# Side-chain changes in a minibinder designed against N-acylglucosamine 2-epimerase

The target was N-acylglucosamine 2-epimerase from *Callorhinchus milii*, possibly a single domain of it.

Target sequence: CVSHRGFFTCLSQDGSCYDDLKYIWLQGRQVWTYCHLYRNVERFHTPEILNAAIKGGAFLLSHARVSPGSRKCAFVVRRGGAAVKVQRSMFSECFYVLAMDELWRVTGEERYKVRERD

Starting binder sequence: SHNPLLKYLPTATEEDWNKLRKVALDFLKLLIAAMKIIIDRYEGIEEAGGPDGLSENERKQLAALKAAKKWLEDNIGKIDIDAVVEMLLEH

This is the structural model for those sequences.
């Protein structure tokens, strides 16, 4: 069973930086966080935060989906984008959508617009 | 690697912290919603059954996810929200 500290450790450990590995759901969380802070907290309404969100978004657009027409995302990719693990669970897809929705809200750019059916 | 969000913490005012706490609560609510979507999908696969039902590993993942979601729902008002803020800003 998950304890208070164990719950946060579990979330952090799954997303911890390993030298070559990027977990897609945590990349999505990071983009979501940057966008949400940029929109809602004046101290974080800076070009640095916006640019970091856009860079994360570009990574997700280029590498998160297993193929260009697929809704399916990888669970883990290498730093250069090559898929390492794909799972049936939808964590990657959920956080991909959350990240794209926030990027759409922040930038207005159509490339981030996600339809509900996606 | 470099984390640009951490440079803002030393100068954060109480008003800044109140806004960060709201962001962290928004995240936890979204996490619960994501957990529900995933649980509902796995339960749908399990209910349909047959040769394409859940593997043993997937059944263990489902049980763990349901326990985590219930714990989070039961404890969201008692969580150290400042710790959640720090977690979000670290990554």
């Amino acid at each position: 069973c998950v304890s208070h500290r164990g719950f946060f450790t579990c979330l952090s450990q799954d997303g911890s930086c390993y030298d070559d590995l990027k977990y897609i759901w945590l990349q999505g969380r990071q983009v979501w966080t940057y966008c949400h802070l940029y929109r809602n907290v004046e101290r974080f309404h800076t070009p640095e935060i916006l640019n970091a969100a856009i860079k994360g978004g570009a990574f997700l657009l280029s590498h998160a989906r297993v193929s260009p027409g697929s809704r399916k995302c990888a669970f883990v990719v290498r730093r250069g984008g090559a898929a390492v693990k794909v799972q049936r669970s939808m964590f990657s897809e959920c956080f991909y959508v959350l990240a794209m929705d926030e990027l759409w809200r922040v930038t207005g750019e159509e490339r981030y617009k996600v339809r509900e059916r996606d | 690697s470099h984390n640009p969000l951490l440079k803002y913490l030393p100068t954060a005012t109480e008003e800044d912290w109140n806004k960060l706490r709201k962001v962290a609560l928004d995240f936890l609510k979204l996490l619960i919603a994501a957990m529900k979507i995933i649980i509902d999908r796995y339960e749908g696969i399990e209910e349909a059954g047959g040769p394409d039902g859940l593997s043993e590993n997937e059944r263990k993942q489902l049980a763990a996810l349901k326990a985590a979601k219930k714990w989070l729902e039961d404890n969201i008002g008692k969580i150290d929200i400042d710790a959640v803020v720090e977690m979000l800003l670290e990554h």

Every structure and binding outcome described here was predicted by computation rather than measured.

## Step 1: Asp80Glu

Asp80Glu, in the loop before binder helix 3, was predicted to be tolerated. Aspartate had only grazed target His4, and glutamate, longer but equally charged, found no lasting partner. The starting design remained the reference.

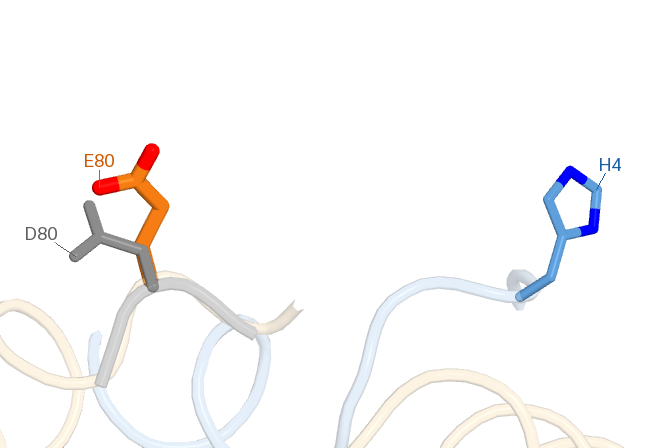
Asp80Glu near target His4, with the old side chain in gray, the new one in orange and target residues in blue. Each close-up shows one of several predicted models, with close polar atoms joined by dashes; some don't hold up in repeat predictions, and the text doesn't count them.

## Step 2: Tyr8Phe + Leu88Tyr

Together, Tyr8Phe in the binder's N-terminal loop and Leu88Tyr in helix 3 were predicted to diminish binding. Tyr8 had rested against target Phe44 and hydrogen-bonded to Glu48. Phenylalanine, lacking the hydroxyl, lost that bond but lay against target Phe44 and Thr46 and made a backbone hydrogen bond to Arg43. Tyr88 kept leucine's contact with target Arg29, reached Thr33 and formed a backbone hydrogen bond with Gln30, while binder His91 lost its own bond to that residue. This step could not separate the two changes, and neither was kept.

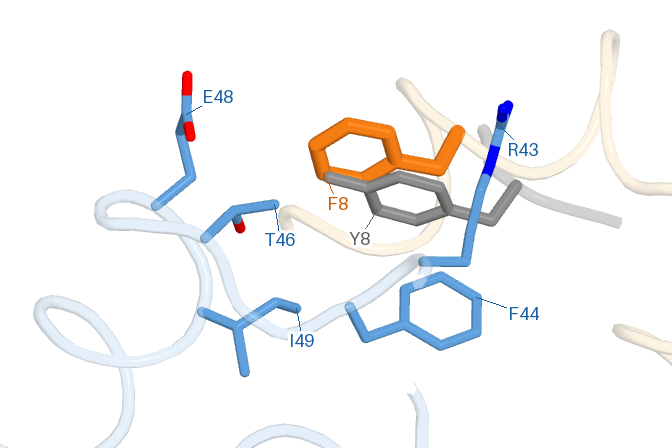
Tyr8Phe beside target Arg43, Phe44, Thr46, Glu48 and Ile49.

## Step 3: Glu86Arg + Glu90Tyr

Glu86Arg + Glu90Tyr, both in binder helix 3, was predicted to be advantageous. Neither position touched the target consistently, before or after. Elsewhere, binder Asp52 gained a backbone hydrogen bond to target Arg88, and binder His91 lost one to target Gln30. The pair made the binder less negative, which may have mattered, but the contacts did not explain the gain. Both changes entered the reference.

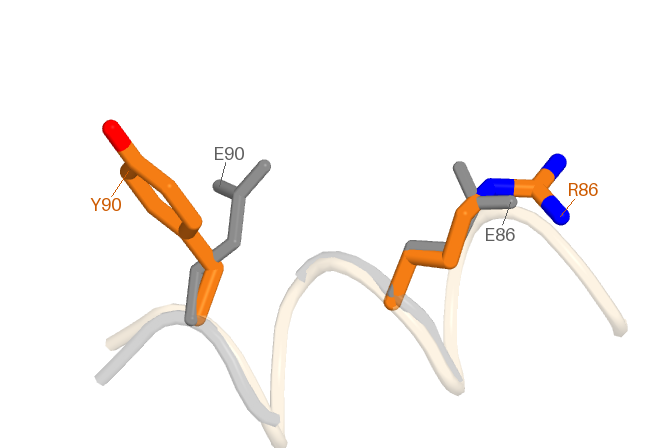
Glu86Arg and Glu90Tyr, with no target residue near enough to be drawn.

## Step 4: Ile79Phe + Met87Ser

Combining Ile79Phe, in the loop before binder helix 3, with Met87Ser, within that helix, was predicted to be damaging. Phe79 met the same target residues as isoleucine, His4 and Phe8. Met87 had lain against target Leu11, whereas the short, polar serine only brushed Ser12 and Arg29. Either lost nonpolar bulk at 87 or a poorly fitting ring at 79 could have been responsible. The pair was discarded.

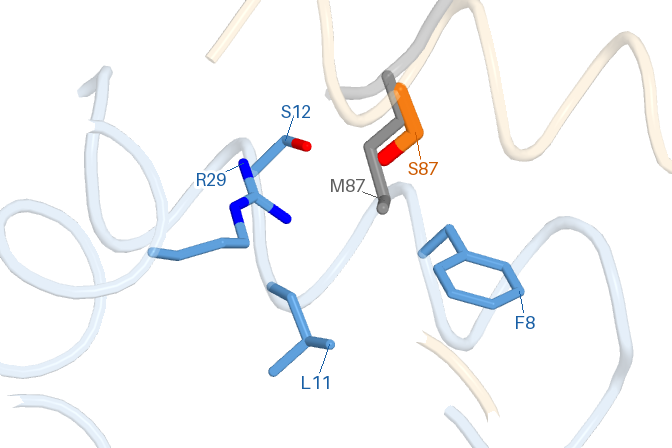
Met87Ser with target Phe8, Leu11, Ser12 and Arg29.

## Step 5: Phe27Asp

Predicted binding was sharply diminished by Phe27Asp in binder helix 1. The phenylalanine had nestled among target Arg29, Trp32 and Phe95, and aspartate exchanged this packing for a salt bridge with Arg29. Binder Val23 and Asp26 also parted from target Trp32, and Asp26 lost its hydrogen bond to target His36. An ion pair probably could not repay the loss of a ring and the cost of stripping water from a carboxylate in largely aromatic surroundings. Phe27 was retained.

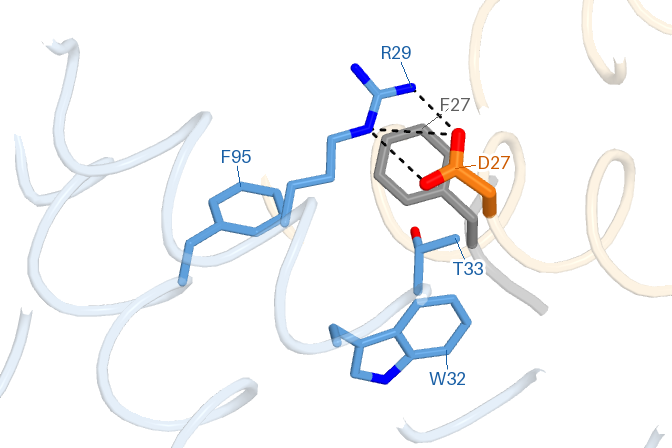
Phe27Asp among target Arg29, Trp32, Thr33 and Phe95.

## Step 6: Thr13Trp + Phe27Asp

Pairing Thr13Trp, just before binder helix 1, with Phe27Asp was predicted to be severely damaging. Threonine had scarcely reached target Arg43, whereas tryptophan settled against Phe44. Asp27 again paired with target Arg29 and this time touched Trp32, but binder Val23 and Asp26 still lost that tryptophan. Since Phe27Asp alone had been very costly, it probably accounted for much of the result, and the new aromatic contact offered no rescue. The reference was unchanged.

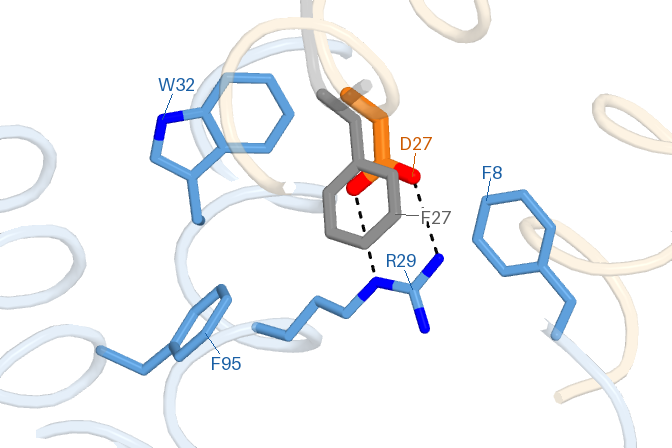
Phe27Asp, from the paired change, with target Phe8, Arg29, Trp32 and Phe95.

## Step 7: Leu20Ile

Leu20Ile, in binder helix 1, was predicted to boost binding. Leucine had contacted target Phe44; isoleucine touched Val41 as well, and binder Leu9 also came to rest on Phe44. The two side chains are equal in size, so isoleucine's branch nearer the backbone may simply have fitted this nonpolar patch better. The change was carried forward.

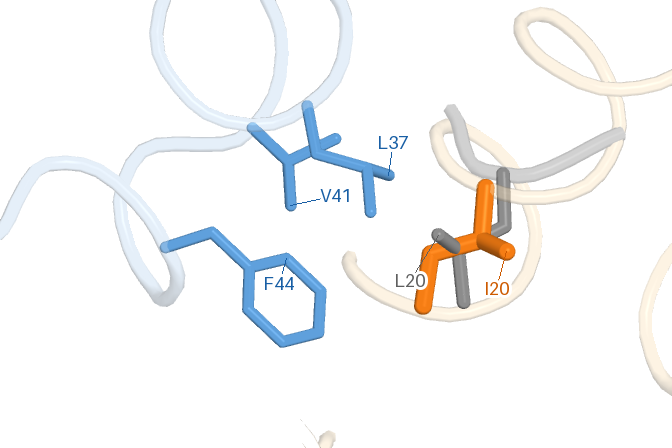
Leu20Ile facing target Leu37, Val41 and Phe44.

## Step 8: Pro4Val

Pro4Val, near the binder's N-terminus, left predicted binding about level. Proline had sat against target Tyr34, Glu48 and Ile49, and valine traded Glu48 for Ala52. Binder Ile20 slipped off target Val41, suggesting that this contact was dispensable. Either compact, nonpolar residue seemed to serve at position 4, and proline stayed.

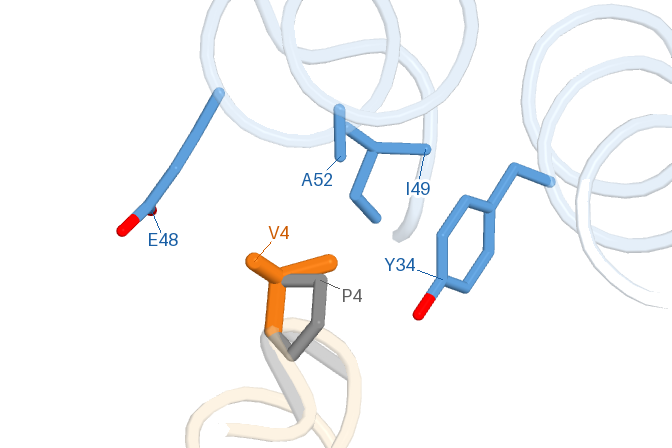
Pro4Val with target Tyr34, Glu48, Ile49 and Ala52.

## Step 9: Ile37Met

The Ile37Met change in binder helix 1 was predicted to be neutral. Isoleucine had touched target Met90 and Cys94, while the more flexible methionine reached only Cys94. Packing against Met90 from this position therefore appeared unnecessary. The reference kept isoleucine.

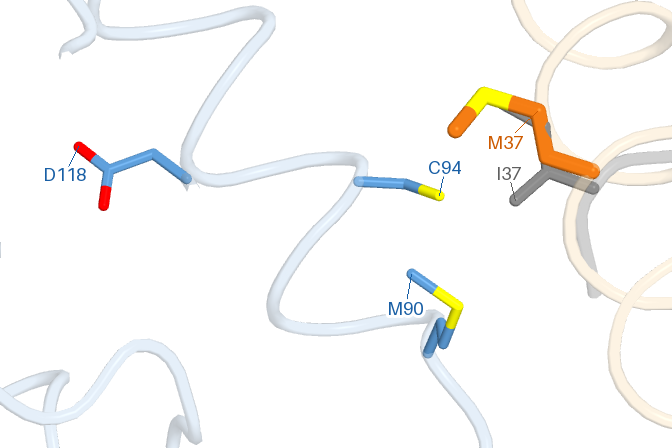
Ile37Met near target Met90, Cys94 and Asp118.

## Step 10: Val23Phe

Val23Phe, in binder helix 1, was predicted to diminish binding greatly. Valine had fitted against target Trp32, His36 and Leu37, and phenylalanine touched these and Thr33 too. However, binder Thr11 lost a hydrogen bond to target Arg43, binder Asp16 stopped packing against that arginine, and binder Ile20 left target Val41. The ring was probably too large for a site that valine already filled, and so displaced neighbouring parts of the interface. It was not adopted.

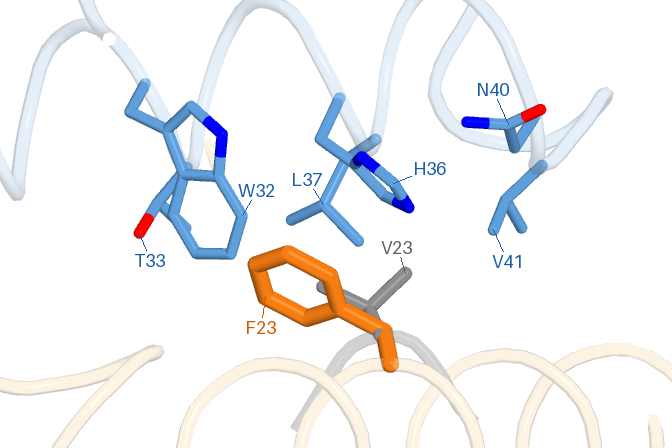
Val23Phe against target Trp32, Thr33, His36 and Leu37.

## Step 11: Trp71Phe + His91Asn

Trp71Phe in binder helix 2, together with His91Asn at the C-terminus, was predicted to be tolerated. Tryptophan had spanned target Ser3, His4 and Phe7, whereas the smaller ring met only His4. Both residues at position 91 made only glancing contact with target Arg29 and Gln30. The full breadth of the indole thus seemed inessential, but the pair brought no gain and was set aside.

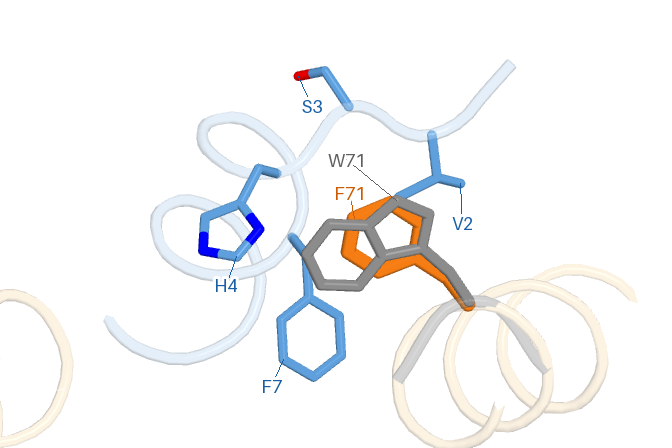
Trp71Phe beside target Val2, Ser3, His4 and Phe7.

## Step 12: Ala12Thr

Predicted binding was essentially unchanged by Ala12Thr in the binder's N-terminal loop. Like alanine, threonine merely skimmed target Arg43. That arginine lost its salt bridge with binder Asp16 and its backbone hydrogen bond from binder Thr11, while Asp16 gained contact with target Val41 and binder Ile20 with target Leu37. The new packing may have offset the polar losses. Alanine remained in the reference.

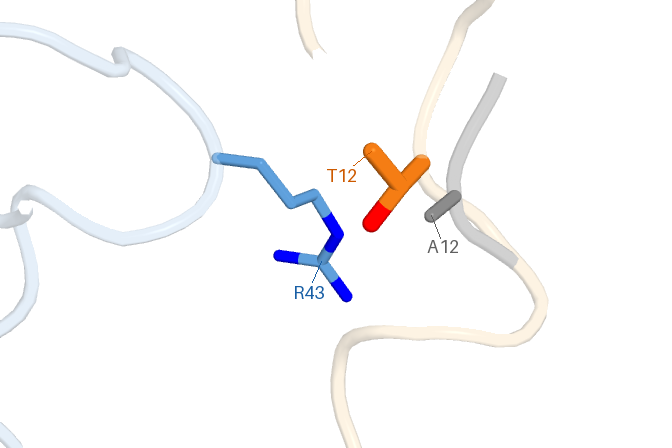
Ala12Thr next to target Arg43.

## Step 13: Leu88Tyr

On its own, Leu88Tyr in binder helix 3 was predicted to be strongly damaging. Tyrosine preserved leucine's contact with target Arg29 and added both packing and a hydrogen bond at Thr33. Yet binder Asp26 lost its hold on target Trp32 and His36, and binder Ile20 left target Val41. The bulkier residue may have pushed helix 1 out of place. This result suggested that Leu88Tyr had also contributed to the loss in step 2. Leu88 was retained.

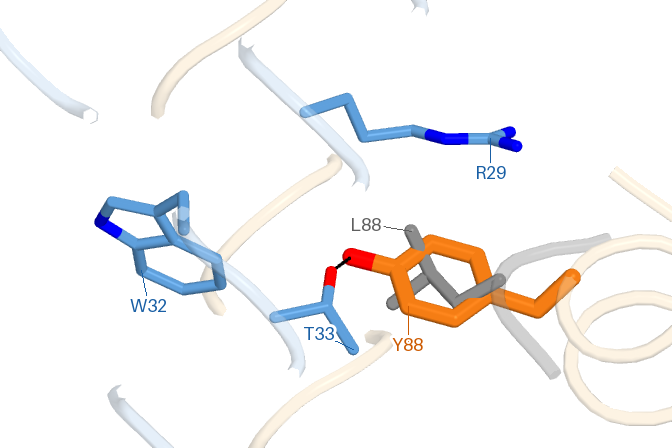
Leu88Tyr with target Arg29, Trp32 and Thr33.

## Step 14: Leu30Asn

A boost in binding was predicted for Leu30Asn in binder helix 1. Leucine had contacted target Trp32 and Leu98; asparagine kept only Trp32, and the binder shifted on the target. Binder Leu31 gained target Phe95, while binder Tyr8 and Ala12 made new contacts with target Arg43. In exchange, binder Ile20, Ile37 and Ile38 lost target Val41, Cys94 and Met90, respectively. The benefit seemed to come from this repositioning, since asparagine itself added no contact. This design became the reference.

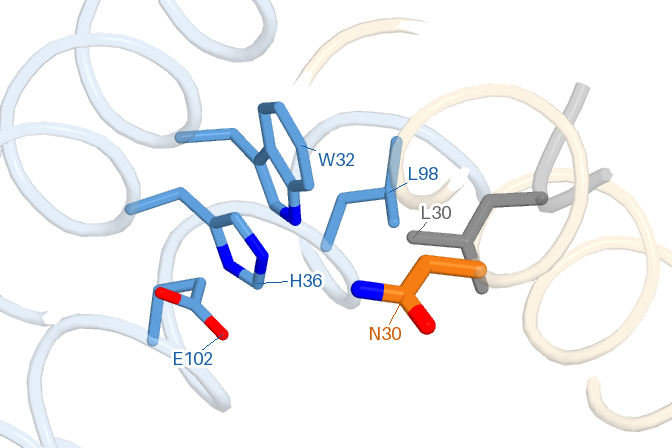
Leu30Asn with target Trp32, His36, Leu98 and Glu102.

## Step 15: Met87Leu

Met87Leu, in binder helix 3, was predicted to be tolerated. Methionine had stretched across target Leu11, Ser12 and Arg29, whereas leucine touched only Arg29, and binder Phe27 gained target Leu98. Losing Leu11 was thus not necessarily costly, and the step 4 result may instead have reflected serine's small size and polarity, or Ile79Phe. Methionine stayed.

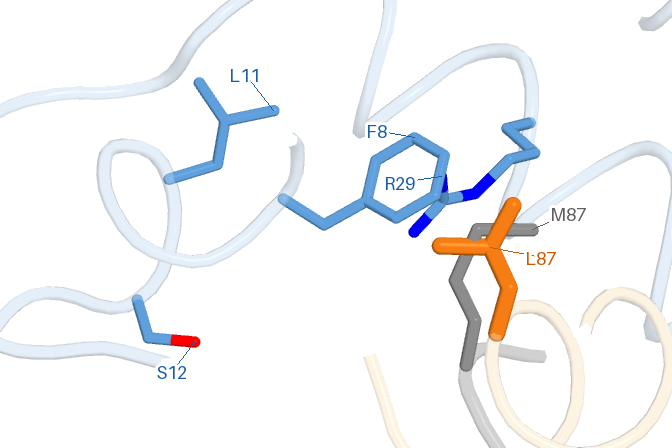
Met87Leu near target Phe8, Leu11, Ser12 and Arg29.

## Step 16: Tyr8Arg + Asn30Gln

Tyr8Arg in the binder's N-terminal loop, combined with Asn30Gln in helix 1, was predicted to have little net effect. Arg8 kept tyrosine's backbone hydrogen bond to target Arg43 and its packing against Arg43, Phe44 and Thr46. It lost target Ile49 and the hydrogen bonds to Thr46 and Glu48. Gln30 stayed against target Trp32 and added a hydrogen bond to it. Both changes may have been mild, or they may have cancelled out; neither was carried forward.

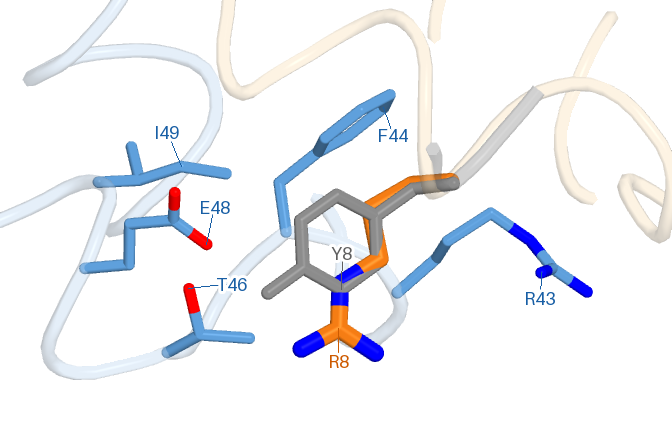
Tyr8Arg with target Arg43, Phe44, Thr46, Glu48 and Ile49.

## Step 17: Asp16Glu

Asp16Glu, early in binder helix 1, was predicted to be neutral. Both acids lay against target Arg43 and formed a salt bridge with it, the flexible arginine presumably accommodating the extra methylene. A few contacts changed elsewhere, and the reference stood.

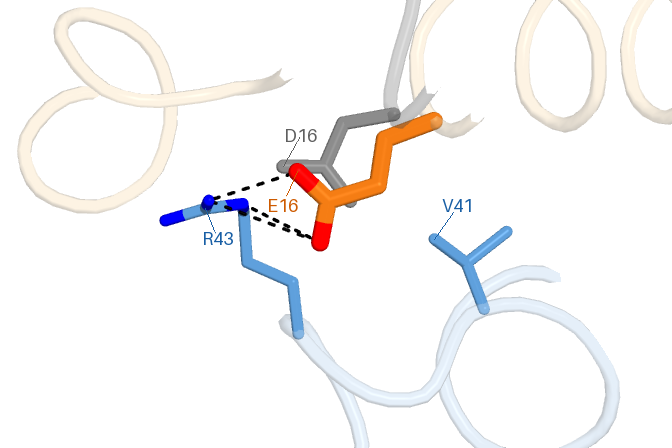
Asp16Glu beside target Val41 and Arg43.

## The resulting design

The best design was the one from step 14, carrying Leu20Ile + Leu30Asn + Glu86Arg + Glu90Tyr. It was predicted to bind far better than the starting design, and its interface was modelled with confidence.

Final binder sequence: SHNPLLKYLPTATEEDWNKIRKVALDFLKNLIAAMKIIIDRYEGIEEAGGPDGLSENERKQLAALKAAKKWLEDNIGKIDIDAVVRMLLYH

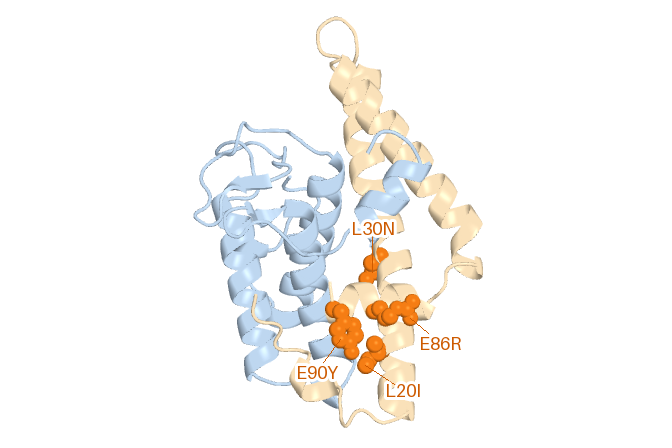
The whole final complex, with the target in pale blue, the binder in pale orange and side chains that differ from the start as orange spheres.

## What the predictions favored

Binder helix 1 carried the core of the interface. The predictions favored an aromatic ring at binder position 27, against target Leu11, Arg29, Trp32 and Phe95, and a small nonpolar residue at 23, against target Trp32, His36 and Leu37. They preferred isoleucine to leucine at 20, over target Phe44, and a polar amide to leucine at 30, beside target Trp32. Binder Asp26 was never varied, but lost its packing against target Trp32 in several of the poorest designs. Binder Leu31, Ala34, Met35 and Ile38, also untested, extended the contact along the target helix bearing Cys94, Phe95 and Leu98.

In helix 3, the predictions favored leucine over tyrosine at 88, against target Arg29, and accepted methionine or leucine at 87. Arg86 and Tyr90 were favored as a pair, despite making no steady target contact. The edges were more permissive, allowing proline or valine at binder position 4, alanine or threonine at 12, and either acid at 16 and 80.

The clearest changes to avoid were aspartate at 27 and bulky rings at 23 or 88. Each created a new local interaction yet greatly diminished predicted binding, apparently by disturbing packing that already fitted.